# Tuning a minibinder against a NIPSNAP domain-containing protein

A methionine on one of the target's helices was the landmark of this site, with hydrophobic side chains from two binder helices gathered around it. The target was a NIPSNAP domain-containing protein from Sphingomonadales, and the binder was a 77-residue minibinder.

Target sequence: MYLVARLELSYAGVMEFMTVAPKVREKMEARGCKMLHAMFQQVERLNTVIHIWDVPDANTYFAAVEALKTDPDFPEILSILARSVVDETLTLATDAPYAPVRS

Starting binder: SRPMTPEEQSERAELVLKIAKELIAERGPDLSEEDRGGVLAAVGPRFGGKGEVYNDPDMTEEAVRREVEAAVDYVLQ

This is the structural model for those sequences.
């Protein structure tokens, strides 16, 4: 199952976000949430990042997010995300019958 | 070259941000804080995709600085 996170970033926050995004990815992957893609949105709204996570279920994703709150790096992560992320939209999805086989 | 670890990517991103801020301050001393933020927002995506700056662990700090300088100069022209 996929969790699609769309993050609108502040102008000054784009490059700051990139200083912690790899750490967040590592910590989420350690808890079973594999990042399939991290992409800059090119149309509709600029300064927007799209993450596609492959997750066992929604509970695994939210449990991993909750675990971040007790991580030793969390104060730094939160500080930067609070300054850089203006809005976040989460969408859950599953493969359509015609989806290509993923390797 | 090998893929960068998440730790290496974060460290590289910190270096890139530091260099970009230094260059913007040096080359646009009259820019407001809002305009400096706008330049940063324009510079960041220029390294998107699989660009070497965020993906090559073997780049020296000097090579990183050259790439960031080119991006800042392009945005400021």
């Amino acid at each position: 199952m996929y969790l699609v996170a769309r993050l609108e970033l502040s102008y000054a926050g784009v490059m700051e976000f990139m200083t912690v995004a790899p750490k967040v990815r590592e910590k989420m992957e350690a808890r079973g949430c594999k990042m399939l893609h991290a992409m800059f949105q090119q149309v509709e709204r600029l300064n927007t990042v799209i993450h596609i996570w492959d997750v066992p279920d929604a509970n695994t994703y939210f449990a991993a997010v909750e675990a971040l709150k007790t991580d030793p790096d969390f104060p730094e992560i939160l500080s930067i995300l609070a300054r850089s992320v203006v809005d976040e939209t989460l969408t859950l999805a599953t493969d359509a019958p015609y989806a290509p086989v993923r390797s | 070259s090998r893929p960068m670890t998440p730790e290496e990517q974060s460290e590289r991103a910190e270096l890139v941000l530091k260099i970009a801020k230094e260059l913007i301050a040096e080359r646009g001393p009259d820019l407001s804080e809002e305009d400096r933020g706008g330049v940063l927002a324009a510079v960041g995506p220029r390294f998107g995709g699989k660009g070497e700056v965020y993906n090559d662990p073997d780049m020296t700090e000097e090579a990183v600085r050259r790439e960031v300088e080119a991006a800042v100069d392009y945005v400021l022209q």

Every structure and outcome here reflects a computational prediction, not a laboratory measurement.

That methionine was Met15. In the starting model it was surrounded by Val16 and Ala20 from the binder's first helix and Leu40 and Val43 from its second. The first helix also lay along target Glu16, Met18, Thr19, Pro22, Lys23 and Glu26, while the second reached target Tyr11. Each step below made one substitution in the incumbent, meaning the best design up to that point, and was judged against it.

## Step 1: Leu17Asn

Adding Leu17Asn to the binder was predicted to weaken binding. Leu17, on the binder's first helix, had packed against target Glu16, whereas the asparagine could not be placed with confidence. Glutamate has a short hydrocarbon stem that a leucine can rest on, and a polar amide was probably a poorer partner for it. The starting design remained the incumbent.

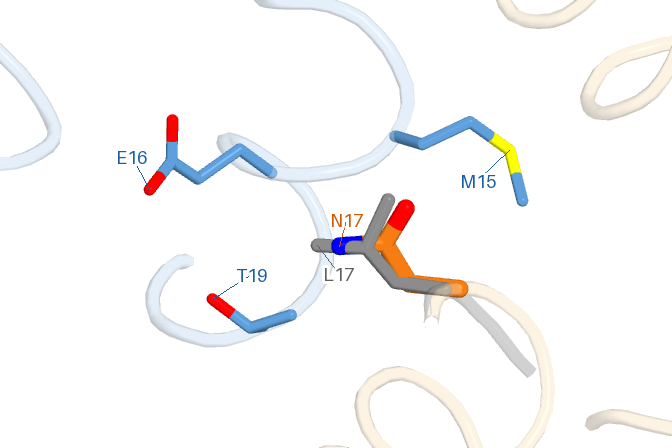
Leu17Asn, with the old side chain in gray, the new one in orange, and target Met15, Glu16 and Thr19 in blue. These views use one predicted model apiece and draw its polar contacts as dashes; some don't hold up in repeat predictions, and the text doesn't count them.

## Step 2: Tyr54Phe

No effect on affinity was expected from Tyr54Phe. This binder loop residue lay against target Met18 with or without its hydroxyl. Aromatic rings pair well with methionine, so the ring seemed sufficient in this background. The tyrosine stayed.

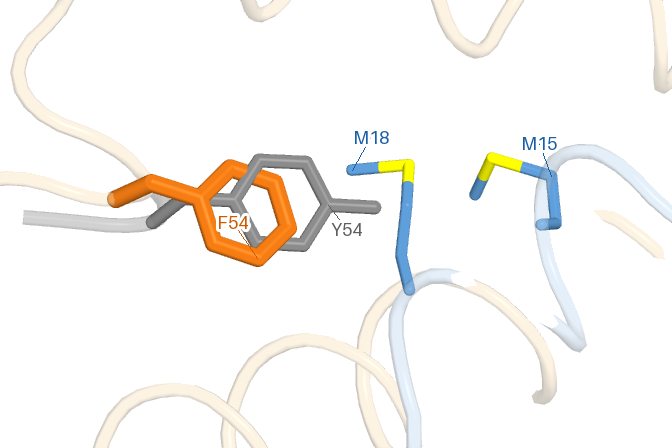
Tyr54Phe beside target Met15 and Met18.

## Step 3: Pro45Gln

Against the incumbent, Pro45Gln came out better in the prediction. Pro45, in the binder's second helix, had only grazed target Val14 and Phe40. Glutamine packed against both and formed a hydrogen bond to target Asn47. Elsewhere, binder Leu17 picked up target Met15, and binder Ala41 picked up target Val14.

The longer side chain could carry an amide out to a polar target loop. Removing a proline may also have helped the helix, since proline lacks the backbone NH that helical hydrogen bonding uses. Gln45 was carried forward.

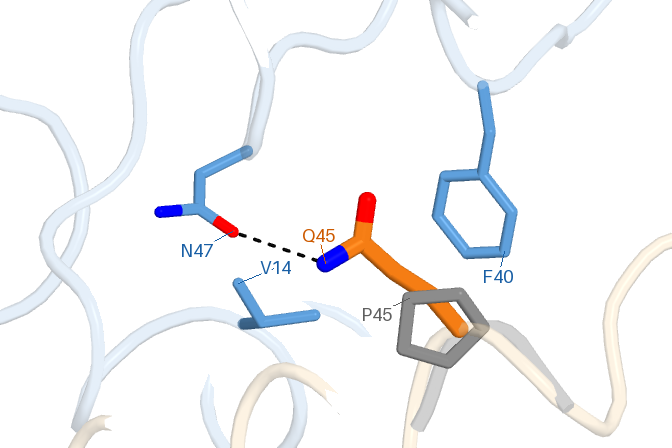
Pro45Gln with target Val14, Phe40 and Asn47.

## Step 4: Leu40Ile

Introducing Leu40Ile was expected to make binding weaker. In this incumbent, Leu40 on the binder's second helix only brushed target Met15. Isoleucine made fuller contact, but binder Ala20 lost its own contact with that methionine. Isoleucine branches right next to the backbone, and that shape may have disturbed the shared packing around Met15. Leucine was retained.

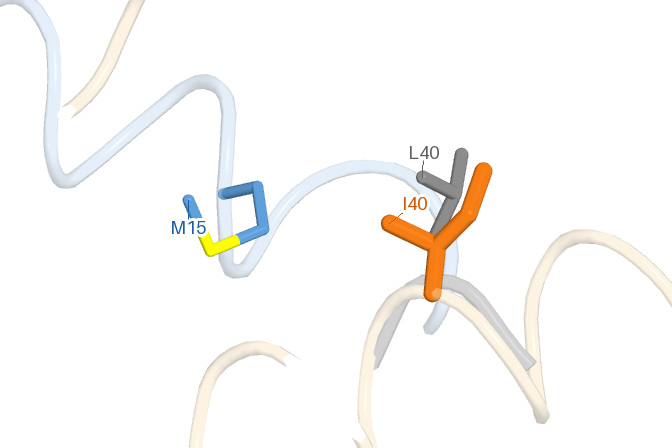
Leu40Ile next to target Met15.

## Step 5: Ala13Met

The predicted effect of Ala13Met on affinity was detrimental. Ala13, in the binder's first helix, sat against target Met18 and Thr19. Methionine kept both and extended to target Pro22, so the contacts alone did not explain the result. One possibility is that the helices approached too closely here to accommodate a long side chain comfortably. The substitution was dropped.

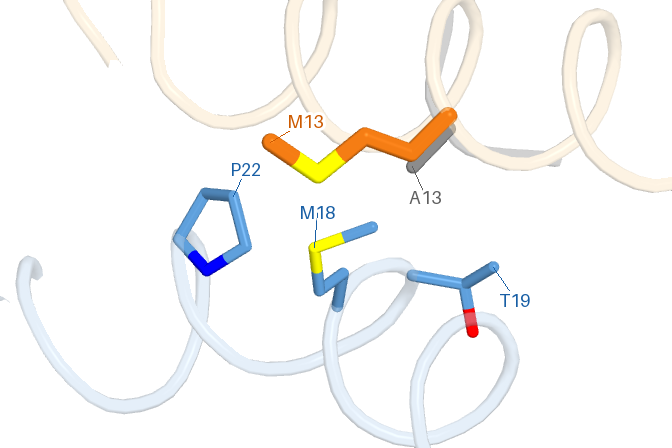
Ala13Met with target Met18, Thr19 and Pro22.

## Step 6: Leu17Gly

Compared with the incumbent, Leu17Gly was computed to be worse. Binder Leu17 now lay across target Met15 and Glu16, and glycine left only a faint contact with Met15. Binder Ala20 also came away from that methionine. Glycine offers no side chain and tends to destabilize helices. Taken with the asparagine result, this suggested a need for a nonpolar, helix-friendly residue, and Leu17 stayed.

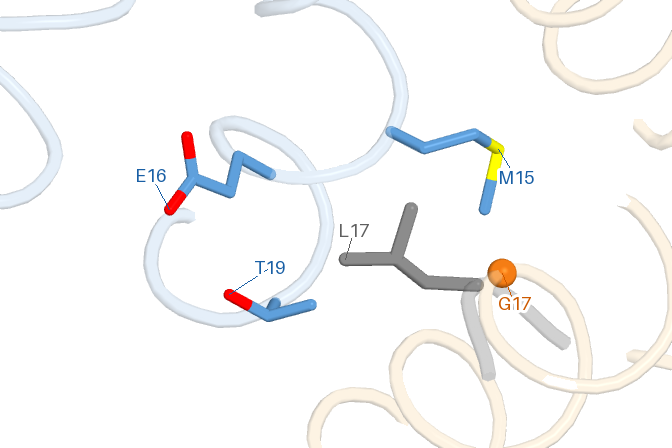
Leu17Gly facing target Met15, Glu16 and Thr19.

## Step 7: Lys21Asn

Putting Lys21Asn into the binder made no real difference to predicted binding. Neither residue held a consistent contact with the target from this spot on the first helix, which probably explains why losing the positive charge mattered so little. The incumbent was unchanged.

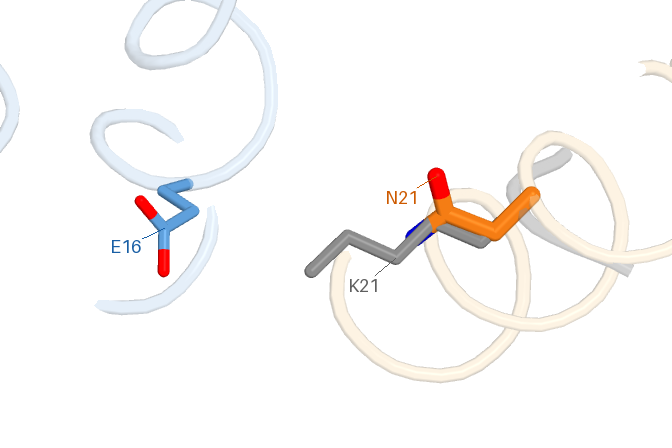
Lys21Asn shown with target Glu16.

## Step 8: Gly48Ile

The modelled effect of Gly48Ile on affinity was beneficial. Gly48, on the binder's second helix, had hardly reached target Phe40, while isoleucine packed against this aromatic loop residue. Some contacts disappeared in exchange: binder Leu17 with target Met15, binder Ala41 with target Val14, and binder Gln45 with target Phe40. Covering the ring with a properly hydrophobic side chain apparently outweighed those losses. The incumbent became Pro45Gln + Gly48Ile.

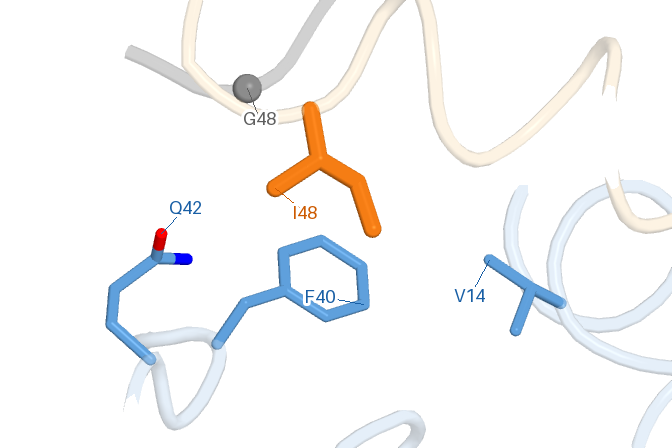
Gly48Ile with target Val14, Phe40 and Gln42.

## Step 9: Gln45Ile

Set against the incumbent, Gln45Ile fared worse in the model. Binder Gln45 had been hydrogen bonded to target Asn47, which isoleucine merely skimmed. Like the original proline, isoleucine has no side-chain donor or acceptor, so both comparisons pointed to the value of the amide and its reach. Gln45 was kept.

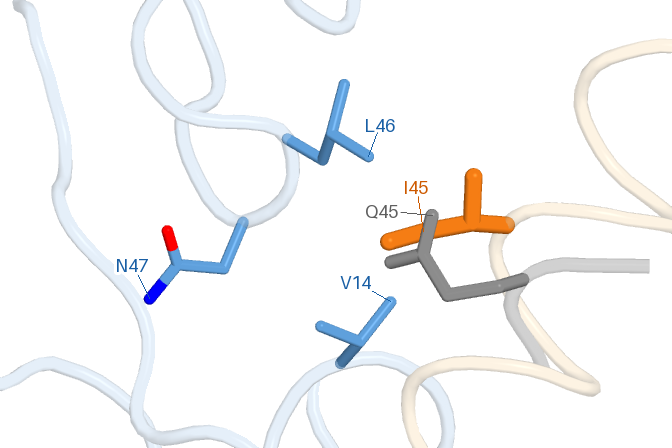
Gln45Ile near target Val14, Leu46 and Asn47.

## Step 10: Gly49Ile

Adding Gly49Ile was predicted to leave binding about the same. Gly49, in the binder's second helix, had no stable partner on the target, and isoleucine managed only a glancing contact with target Gln42. The same chemistry had helped one position earlier, but here it seemed to find no hydrophobic surface to cover. It was not carried forward.

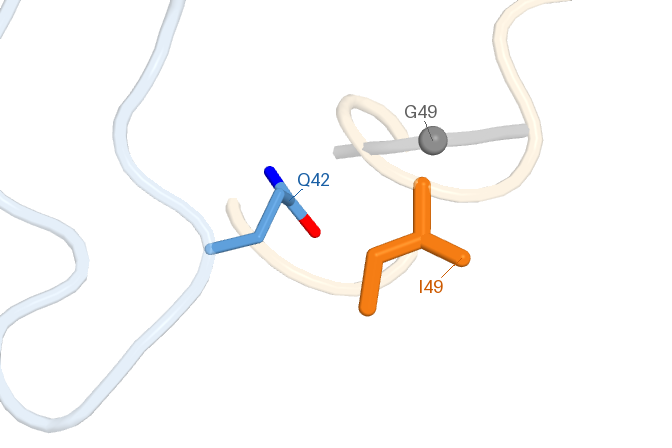
Gly49Ile alongside target Gln42.

## Step 11: Gly38Lys

For affinity, the expected effect of Gly38Lys was favorable. Gly38, on the binder's second helix, had made marginal contact with target Tyr11, and lysine packed against it. Lysine can lay its flexible methylene chain along an aromatic ring, and its charge can interact with the ring face, although only packing was seen here. The incumbent became Gly38Lys + Pro45Gln + Gly48Ile.

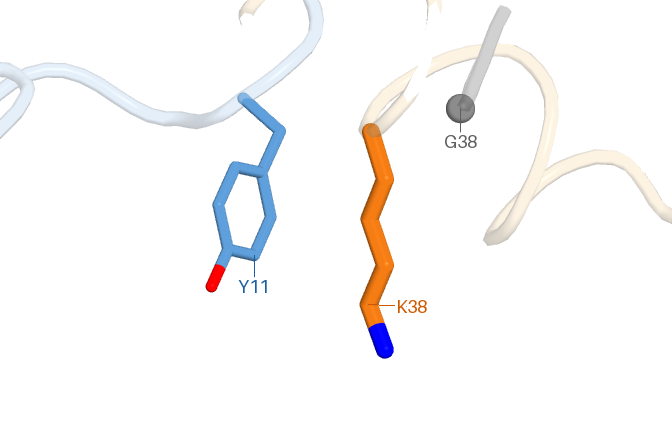
Gly38Lys beside target Tyr11.

## Step 12: Ala41Ser

Relative to the incumbent, Ala41Ser was computed to be roughly equivalent. Serine preserved this second-helix position's packing against target Tyr11 and added a hydrogen bond to target Asn47. A hydroxyl gives up bonds to water on entering an interface, which may have cancelled the gain. Alanine remained.

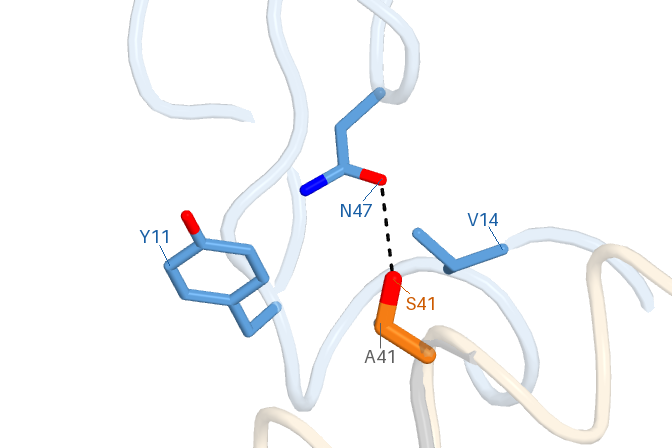
Ala41Ser with target Tyr11, Val14 and Asn47.

## Step 13: Lys38Ile

With Lys38Ile, the binder was expected to bind more weakly. Lysine had rested on target Tyr11, but isoleucine made no lasting contact with the target. Hydrophobicity alone did not appear to be enough, perhaps because the shorter, branched side chain could not follow the lysine's path to the ring. Lys38 stayed.

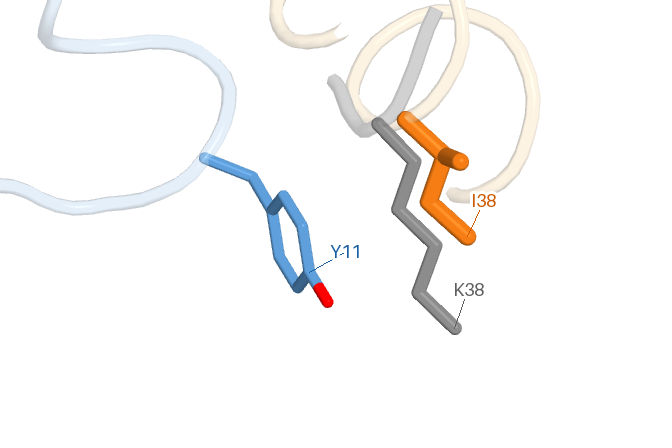
Lys38Ile shown with target Tyr11.

## Step 14: Lys38Tyr

The computed effect of Lys38Tyr on affinity was unfavorable. Tyrosine still packed against target Tyr11, but binder Ala20 lost contact with target Met15. A rigid ring may have reached Tyr11 at the cost of shifting the binder, or the missing charge may have mattered, since glycine and isoleucine lacked it too. Lysine was again retained.

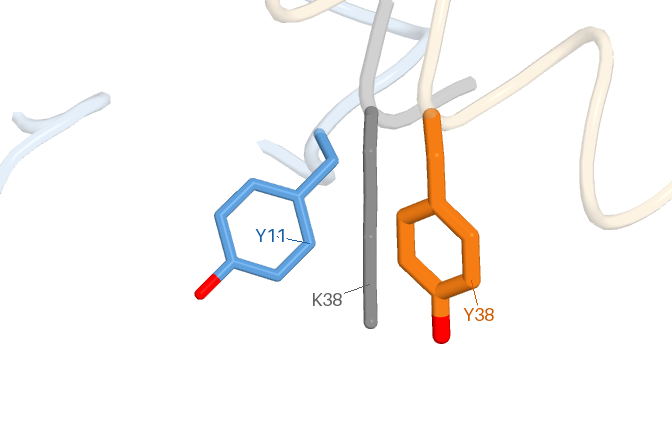
Lys38Tyr next to target Tyr11.

## Step 15: Phe47Leu

In the modelled comparison with the incumbent, Phe47Leu was better. Phe47, on the binder's second helix, had no persistent target contact, and leucine touched target Met15 only lightly. However, the neighboring binder Ile48 gained packing against target Met18. The benefit may therefore have been indirect, with the smaller residue letting the helix settle against the target. Leu47 joined the incumbent.

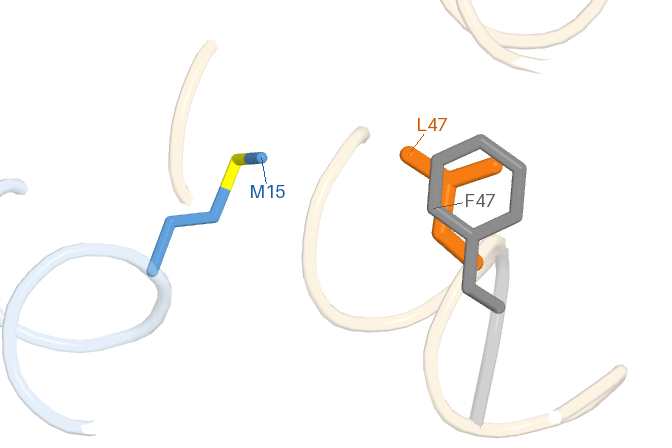
Phe47Leu with target Met15.

## Step 16: Tyr54Phe

Adding Tyr54Phe to this incumbent was predicted to weaken binding. As before, either ring packed against target Met18 from the binder loop. This time the packing around target Met15 shifted: binder Val43 gained contact with it, while binder Val16 and Ala20 lost theirs.

The substitution had been neutral in step 2, so its effect seemed to depend on the changes accumulated since. The contacts did not reveal what the hydroxyl contributed. Tyr54 was kept.

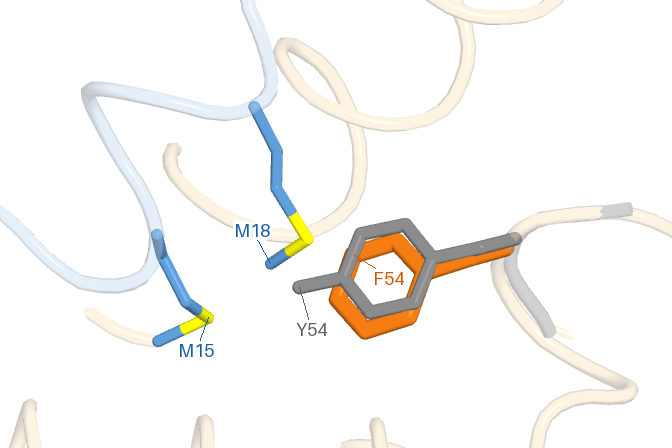
Tyr54Phe shown with target Met15 and Met18.

## The final design

The best design was Gly38Lys + Pro45Gln + Phe47Leu + Gly48Ile. It ranked far above the start in the predictions, and its interface was modelled with confidence.

Final binder: SRPMTPEEQSERAELVLKIAKELIAERGPDLSEEDRGKVLAAVGQRLIGKGEVYNDPDMTEEAVRREVEAAVDYVLQ

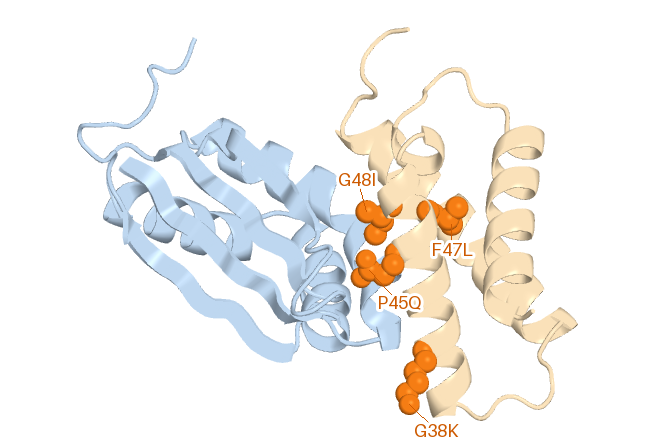
The final complex, with the target in pale blue, the binder in pale orange, and the side chains that differ from the start as orange spheres.

## What this target wanted from a binder

The predictions favored close nonpolar packing around the target's Met15 and Met18. Binder Val16, Ala20 and Leu40 covered Met15, while binder Ala13, Ile48 and Tyr54 covered Met18. On the first helix, they preferred a small residue at 13 and leucine at 17 against target Glu16. Binder Pro6, Gln9, Ser10 and Glu14 extended that face, with Ser10 hydrogen bonded to the backbone of target Thr19. Those positions were never varied, so any cost of binder Glu14 lying near the like-charged target Glu76 remained untested.

On the second helix, the predictions favored a long, flexible lysine at 38 for target Tyr11 and a hydrophobic isoleucine at 48 for target Phe40. They preferred leucine to phenylalanine at 47, and a polar glutamine at 45, which in the final model hydrogen bonded to target Asn47 and the backbone of target Leu46.

The models argued against methionine at binder position 13, asparagine or glycine at 17, isoleucine at 38, 40 or 45, tyrosine at 38 and, in the final background, phenylalanine at 54. An extra contact did not guarantee a gain, and every variant that separated binder Ala20 from target Met15 was predicted to bind more weakly.